# Fitting a minibinder to ribosome-binding factor A

A phenylalanine near the very end of the chain, on an otherwise largely polar tail, is the most distinctive residue of this site on bacterial ribosome-binding factor A. The site also takes in the hydrophobic face of the preceding helix, a short strand and a more polar helix near the N-terminus.

Target sequence: MKPFSRADRVGELIQQVVSEILTRNIRDPRLKMATITGVKMSKDLRNAKIYFAVSGGSEKVDGALLGFNSAMGYIKRVLAGELELRYMPELKFYYDKSFDYGAHIDALLKSLNAEDGKDHSPFETE

Starting design, a helical minibinder of 84 residues: SEYEEKARKIIEKLAKRPELRGAVEELAREAKKGKPEKAAKRLVKALTRYFRKKGLSKNKAFAWATFIVGLYLEYLEKELEKQQ

Every structure and outcome here is a prediction, and none rests on a binding measurement. Mutations are always in the binder, and each variant is built on and compared with the incumbent, the best design so far.

## 1. F67V

F67V, in binder helix 4, leaves predicted affinity about the same. The phenylalanine lies against target Y101 and I105, whereas the shorter valine reaches only Y101. Binder I10 also loses target I105, while binder F62 picks up target T23, perhaps compensating. The starting design remains the incumbent.

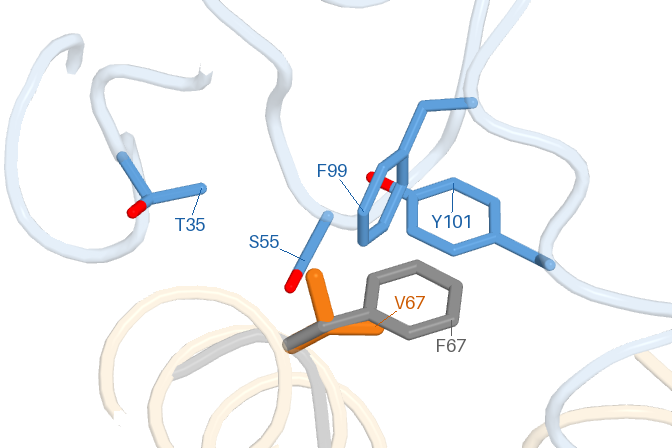
F67V beside target T35, F99 and Y101, with the old binder overlaid on the new pose, the old side chain gray, the new one orange and target residues blue. These views use one predicted model apiece and draw its polar contacts as dashes; the discussion ignores those that don't recur across predictions.

## 2. L73A

Further along helix 4, L73A makes no appreciable difference to the prediction and is not kept. Neither side chain holds a steady contact with the target, so the leucine appears dispensable. Binder F62 gains target Q15 and binder I68 gains target I105, without evident benefit.

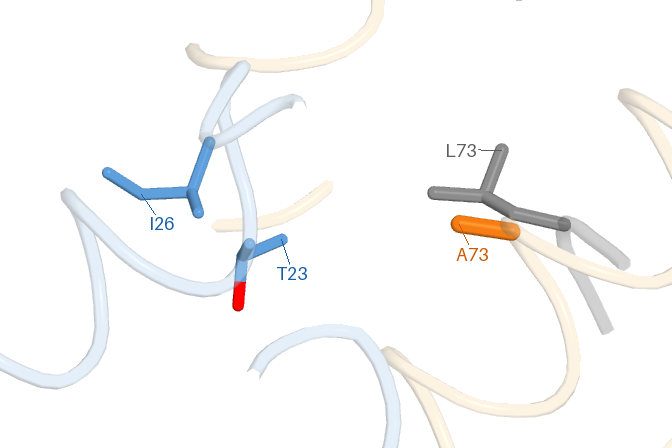
L73A with target T23 and I26.

## 3. L56V

L56V, in the loop before helix 4, comes out level in the prediction. Leucine rests on target F123, but valine finds no lasting partner. The pose shifts, bringing binder F62 onto target T23 and breaking the hydrogen bond from binder N59 to target Q15. The incumbent stands.

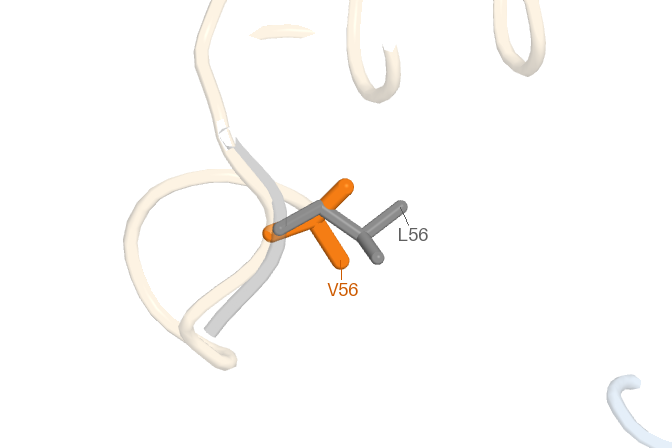
L56V with the old binder overlaid on the new pose and no target residue near enough to draw.

## 4. K60L

With K60L in helix 4, predicted binding is essentially unchanged, so lysine stays. It only grazes target F99 and E126, whereas leucine settles against the F99 ring. Binder N59 loses its hydrogen bond to target Q15, which may offset that hydrophobic gain.

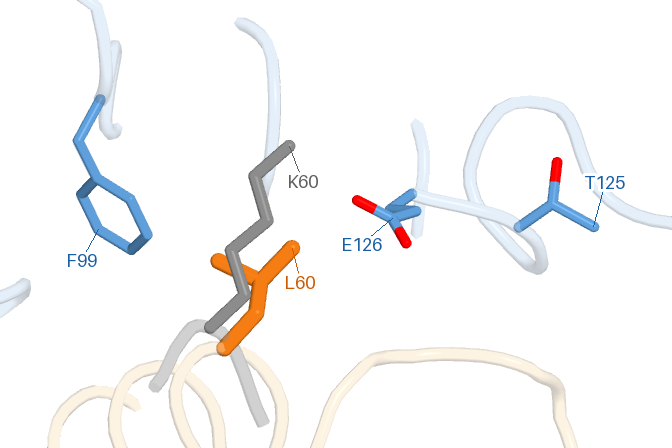
K60L with target F99, T125 and E126.

## 5. I10V and K13T

The helix 1 pair I10V and K13T ties with the incumbent in the prediction and is set aside. Valine gives up target I105 but keeps L108, L109 and L112; threonine keeps target L112 but loses N113. Binder I68 now meets target I105, so continued cover of this hydrophobic face may explain the tolerance.

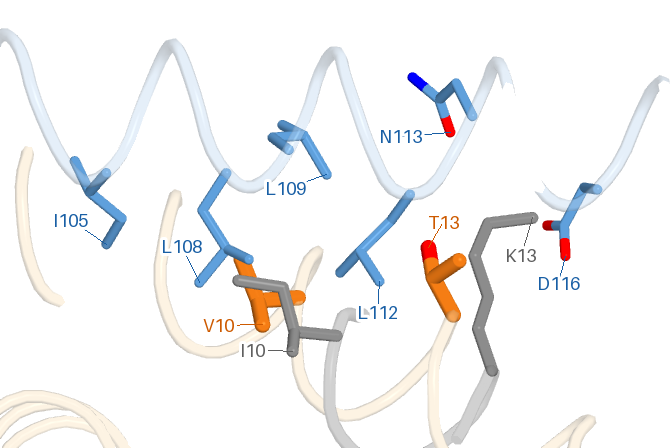
I10V and K13T with target I105, L108, L109, L112 and N113.

## 6. K9M and N59I

Combining K9M in helix 1 with N59I in helix 4 has no clear effect on predicted affinity. Methionine touches target L109 just as lysine does. Isoleucine stays against target Q15, though its side chain cannot make asparagine's hydrogen bond. Neither hydrophobic replacement finds a new partner, and neither is carried forward.

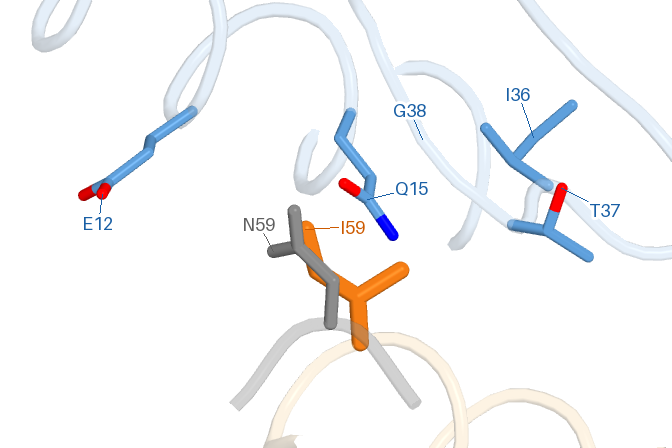
N59I with target E12, Q15, T37 and G38.

## 7. K13S

K13S is predicted to leave binding much as it is. Lysine's packing against target L112 and N113 gives way to a serine hydrogen bond with target D116, and binder N59 loses its hydrogen bond to target Q15. The trade looks roughly even, and lysine stays.

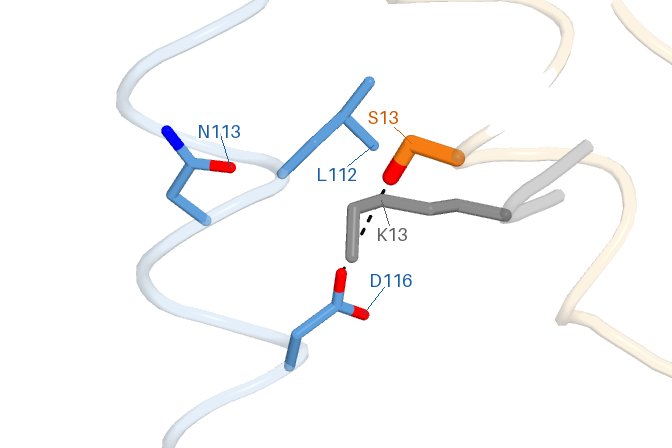
K13S with target L112, N113 and D116.

## 8. F51M

Predicted affinity holds steady with F51M in helix 3. Methionine preserves the contact with target L108 but drops the one with target F123, suggesting that this aromatic pairing is not essential. The starting design is still the incumbent.

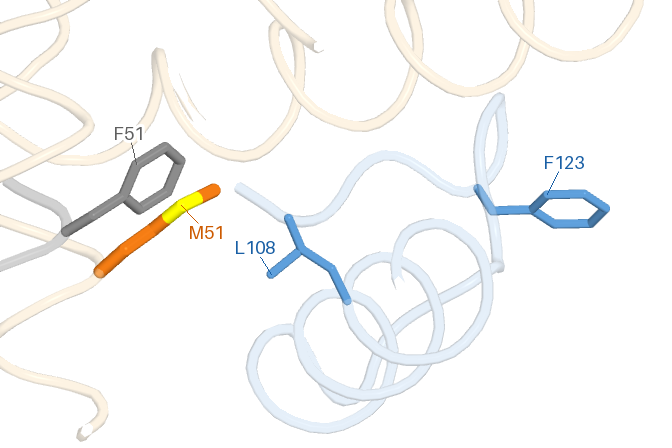
F51M with target L108 and F123.

## 9. K60R and F67M

Together, K60R and F67M in helix 4 are predicted to improve binding. Methionine keeps target Y101 and I105 and extends to T35 and F99, while arginine has no steady partner in this model. Binder L71 gains target Y101 and I105, and binder F62 gains target Q15, although binder N59 loses its hydrogen bond there.

A long, flexible side chain may fit among the target's aromatic rings better than rigid phenylalanine or short valine. Neither mutation is tested alone, however, so the credit belongs to the pair. Both enter the new incumbent.

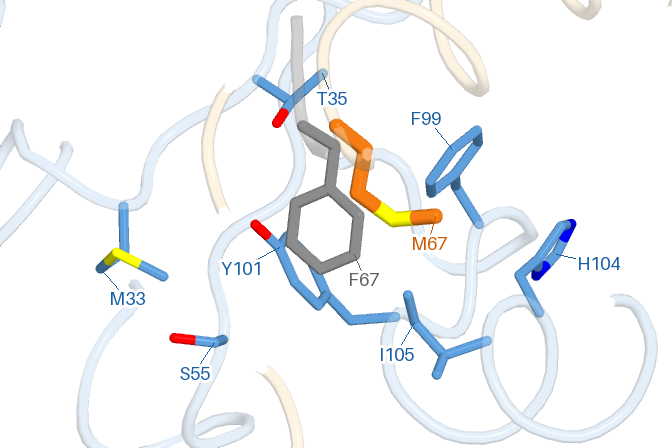
F67M with target T35, F99, Y101 and I105.

## 10. K13G

K13G comes out behind in the prediction and is dropped. In the current incumbent, this lysine lies along target L109 and L112, hydrogen-bonds to N113 and forms a salt bridge with D116. Glycine keeps none of this and may also loosen helix 1. Serine and threonine, tolerated in the earlier background, each retain some contact, which could explain the difference.

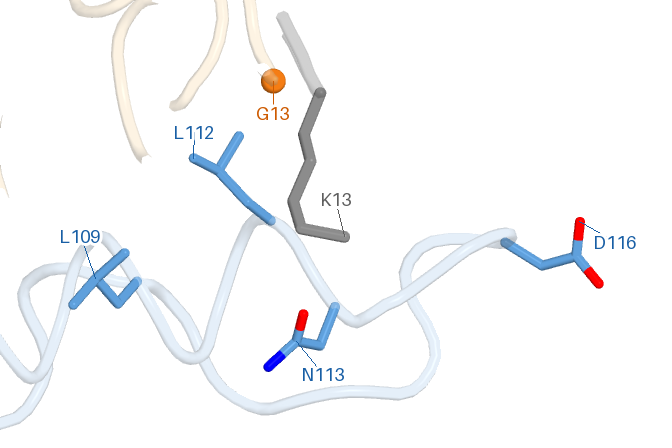
K13G with target L109, L112, N113 and D116.

## 11. R17D and M67R

The loop mutation R17D, paired with M67R in helix 4, is predicted to impair binding. The variant cannot be placed reliably on the target, so only the old contacts offer clues. Aspartate would turn a salt bridge with target E115 into repulsion, and arginine would put charge among target F99, Y101 and I105. Either or both could be responsible, and neither is kept.

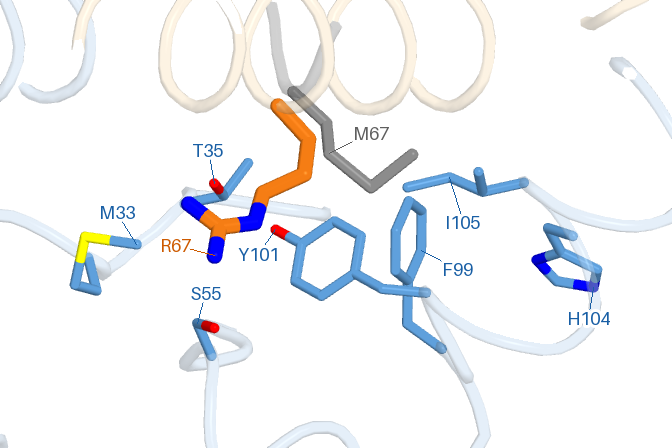
M67R with target T35, F99, Y101 and I105.

## 12. E37Y

Predicted affinity increases with E37Y in helix 3. Glutamate makes no sustained contact, but tyrosine lies against target T23 and R24. Its broad ring probably suits the threonine methyl group and the long arginine side chain, widening the interface. Y37 joins the incumbent.

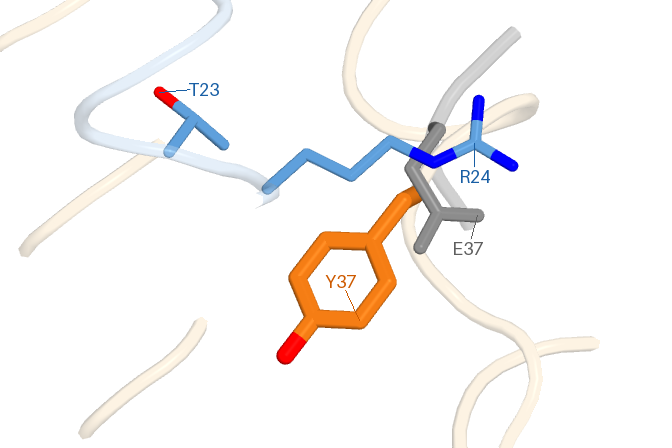
E37Y with target T23 and R24.

## 13. L71K

With L71K in helix 4, predicted affinity decreases. Leucine nestles among target M33, Y101 and I105, while lysine merely brushes target K32, M33 and S55. Binder E74 also loses its salt bridge to target K32 and its contact with M33. A positive charge seems ill suited to a hydrophobic patch bordered by another lysine, and leucine stays.

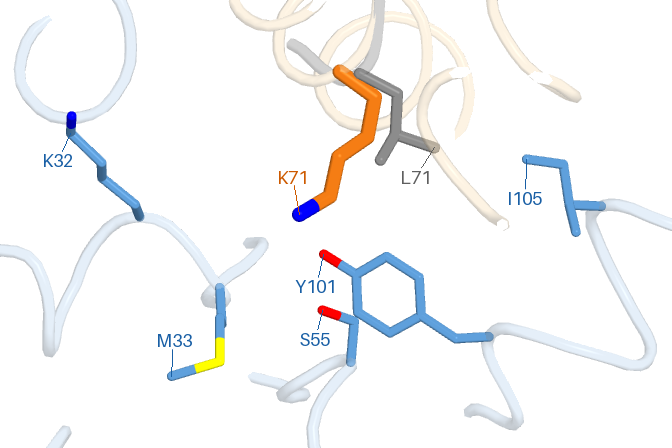
L71K with target K32, M33, Y101 and I105.

## 14. K41R

K41R, in helix 3, comes out neither ahead nor behind in the prediction. Lysine packs and forms a salt bridge with target E20, which arginine hardly reaches despite carrying the same charge. That ion pair may therefore contribute little. The incumbent is unchanged.

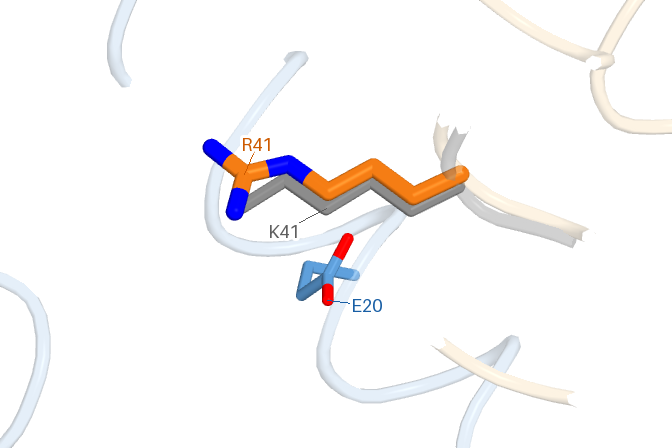
K41R with target E20.

## 15. L56A and A63G

The variant with L56A in the loop and A63G in helix 4 falls behind in the prediction. Binder A56 still touches target F123, but G63 loses alanine's packing against target T37 and F99 and only skims T35. Binder N59 also loses a backbone hydrogen bond to target Q15, and binder E74 leaves target M33. Lost packing and a more flexible helix are plausible causes, although the mutations are not separated. Both are discarded.

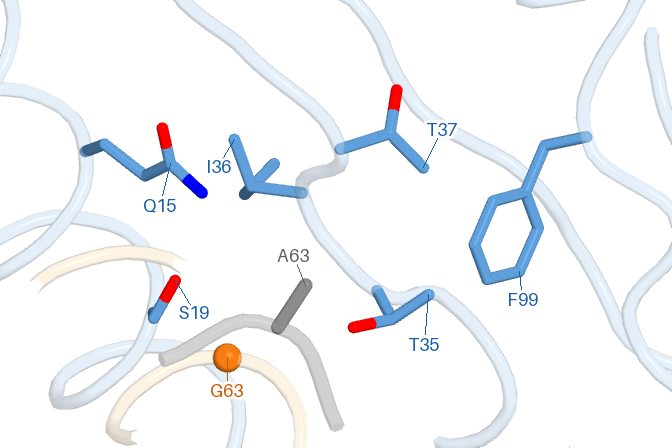
A63G with target Q15, T35, T37 and F99.

## 16. N59Q

N59Q, early in helix 4, is predicted to improve binding by a large margin. Glutamine preserves asparagine's packing and backbone hydrogen bond with target Q15, then adds contact with target G38 and a hydrogen bond to the backbone of V39. Binder R60 gains a hydrogen bond to target S98.

The extra methylene probably lets the amide reach the target strand; asparagine is shorter, and isoleucine has no polar group to offer. This variant becomes the incumbent.

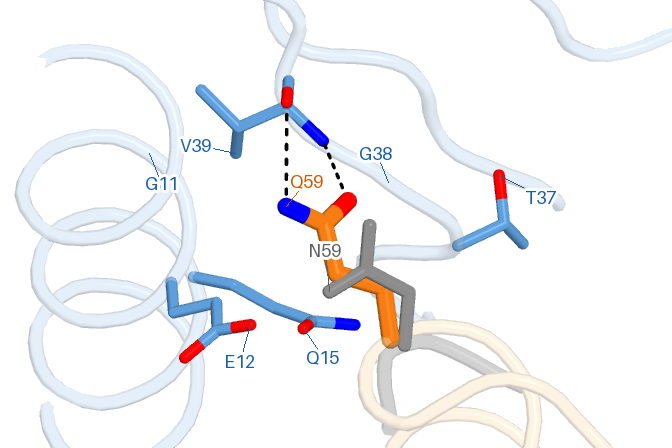
N59Q with target Q15, G38 and V39.

## The final design

The best design carries E37Y, N59Q, K60R and F67M. It comes out far ahead of the start in the prediction, with a confidently modelled interface.

Final sequence: SEYEEKARKIIEKLAKRPELRGAVEELAREAKKGKPYKAAKRLVKALTRYFRKKGLSKQRAFAWATMIVGLYLEYLEKELEKQQ

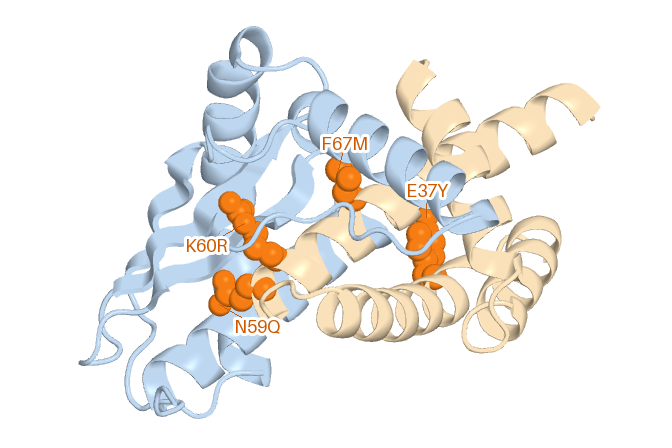
The whole final complex, with the target pale blue, the binder pale orange and side chains that differ from the start as orange spheres.

## What this target wants from a binder

The predictions favor a hydrophobic core against target F99, Y101, I105, L108, L109 and L112, supplied by binder I10, L14, W64, M67, I68 and L71. Within it, they favor leucine at 71 and flexible methionine at 67, the latter tested only alongside R60. In the final model, that arginine forms salt bridges with target D96 and E126.

Around the core, the predictions favor an amide at binder position 59 long enough to reach the backbone of target V39, and an aromatic ring at binder position 37 against target T23 and R24. Binder position 13 seems to need a side chain that keeps some contact, though not necessarily lysine. Individual contacts from binder F51 or L56 to the conspicuous target F123 appear expendable.

The changes to avoid, by prediction, are lysine at binder position 71, glycine at 13, and the pairs R17D with M67R and L56A with A63G. The likely lessons are to keep charge out of the hydrophobic patch and glycine out of helical positions that touch the target.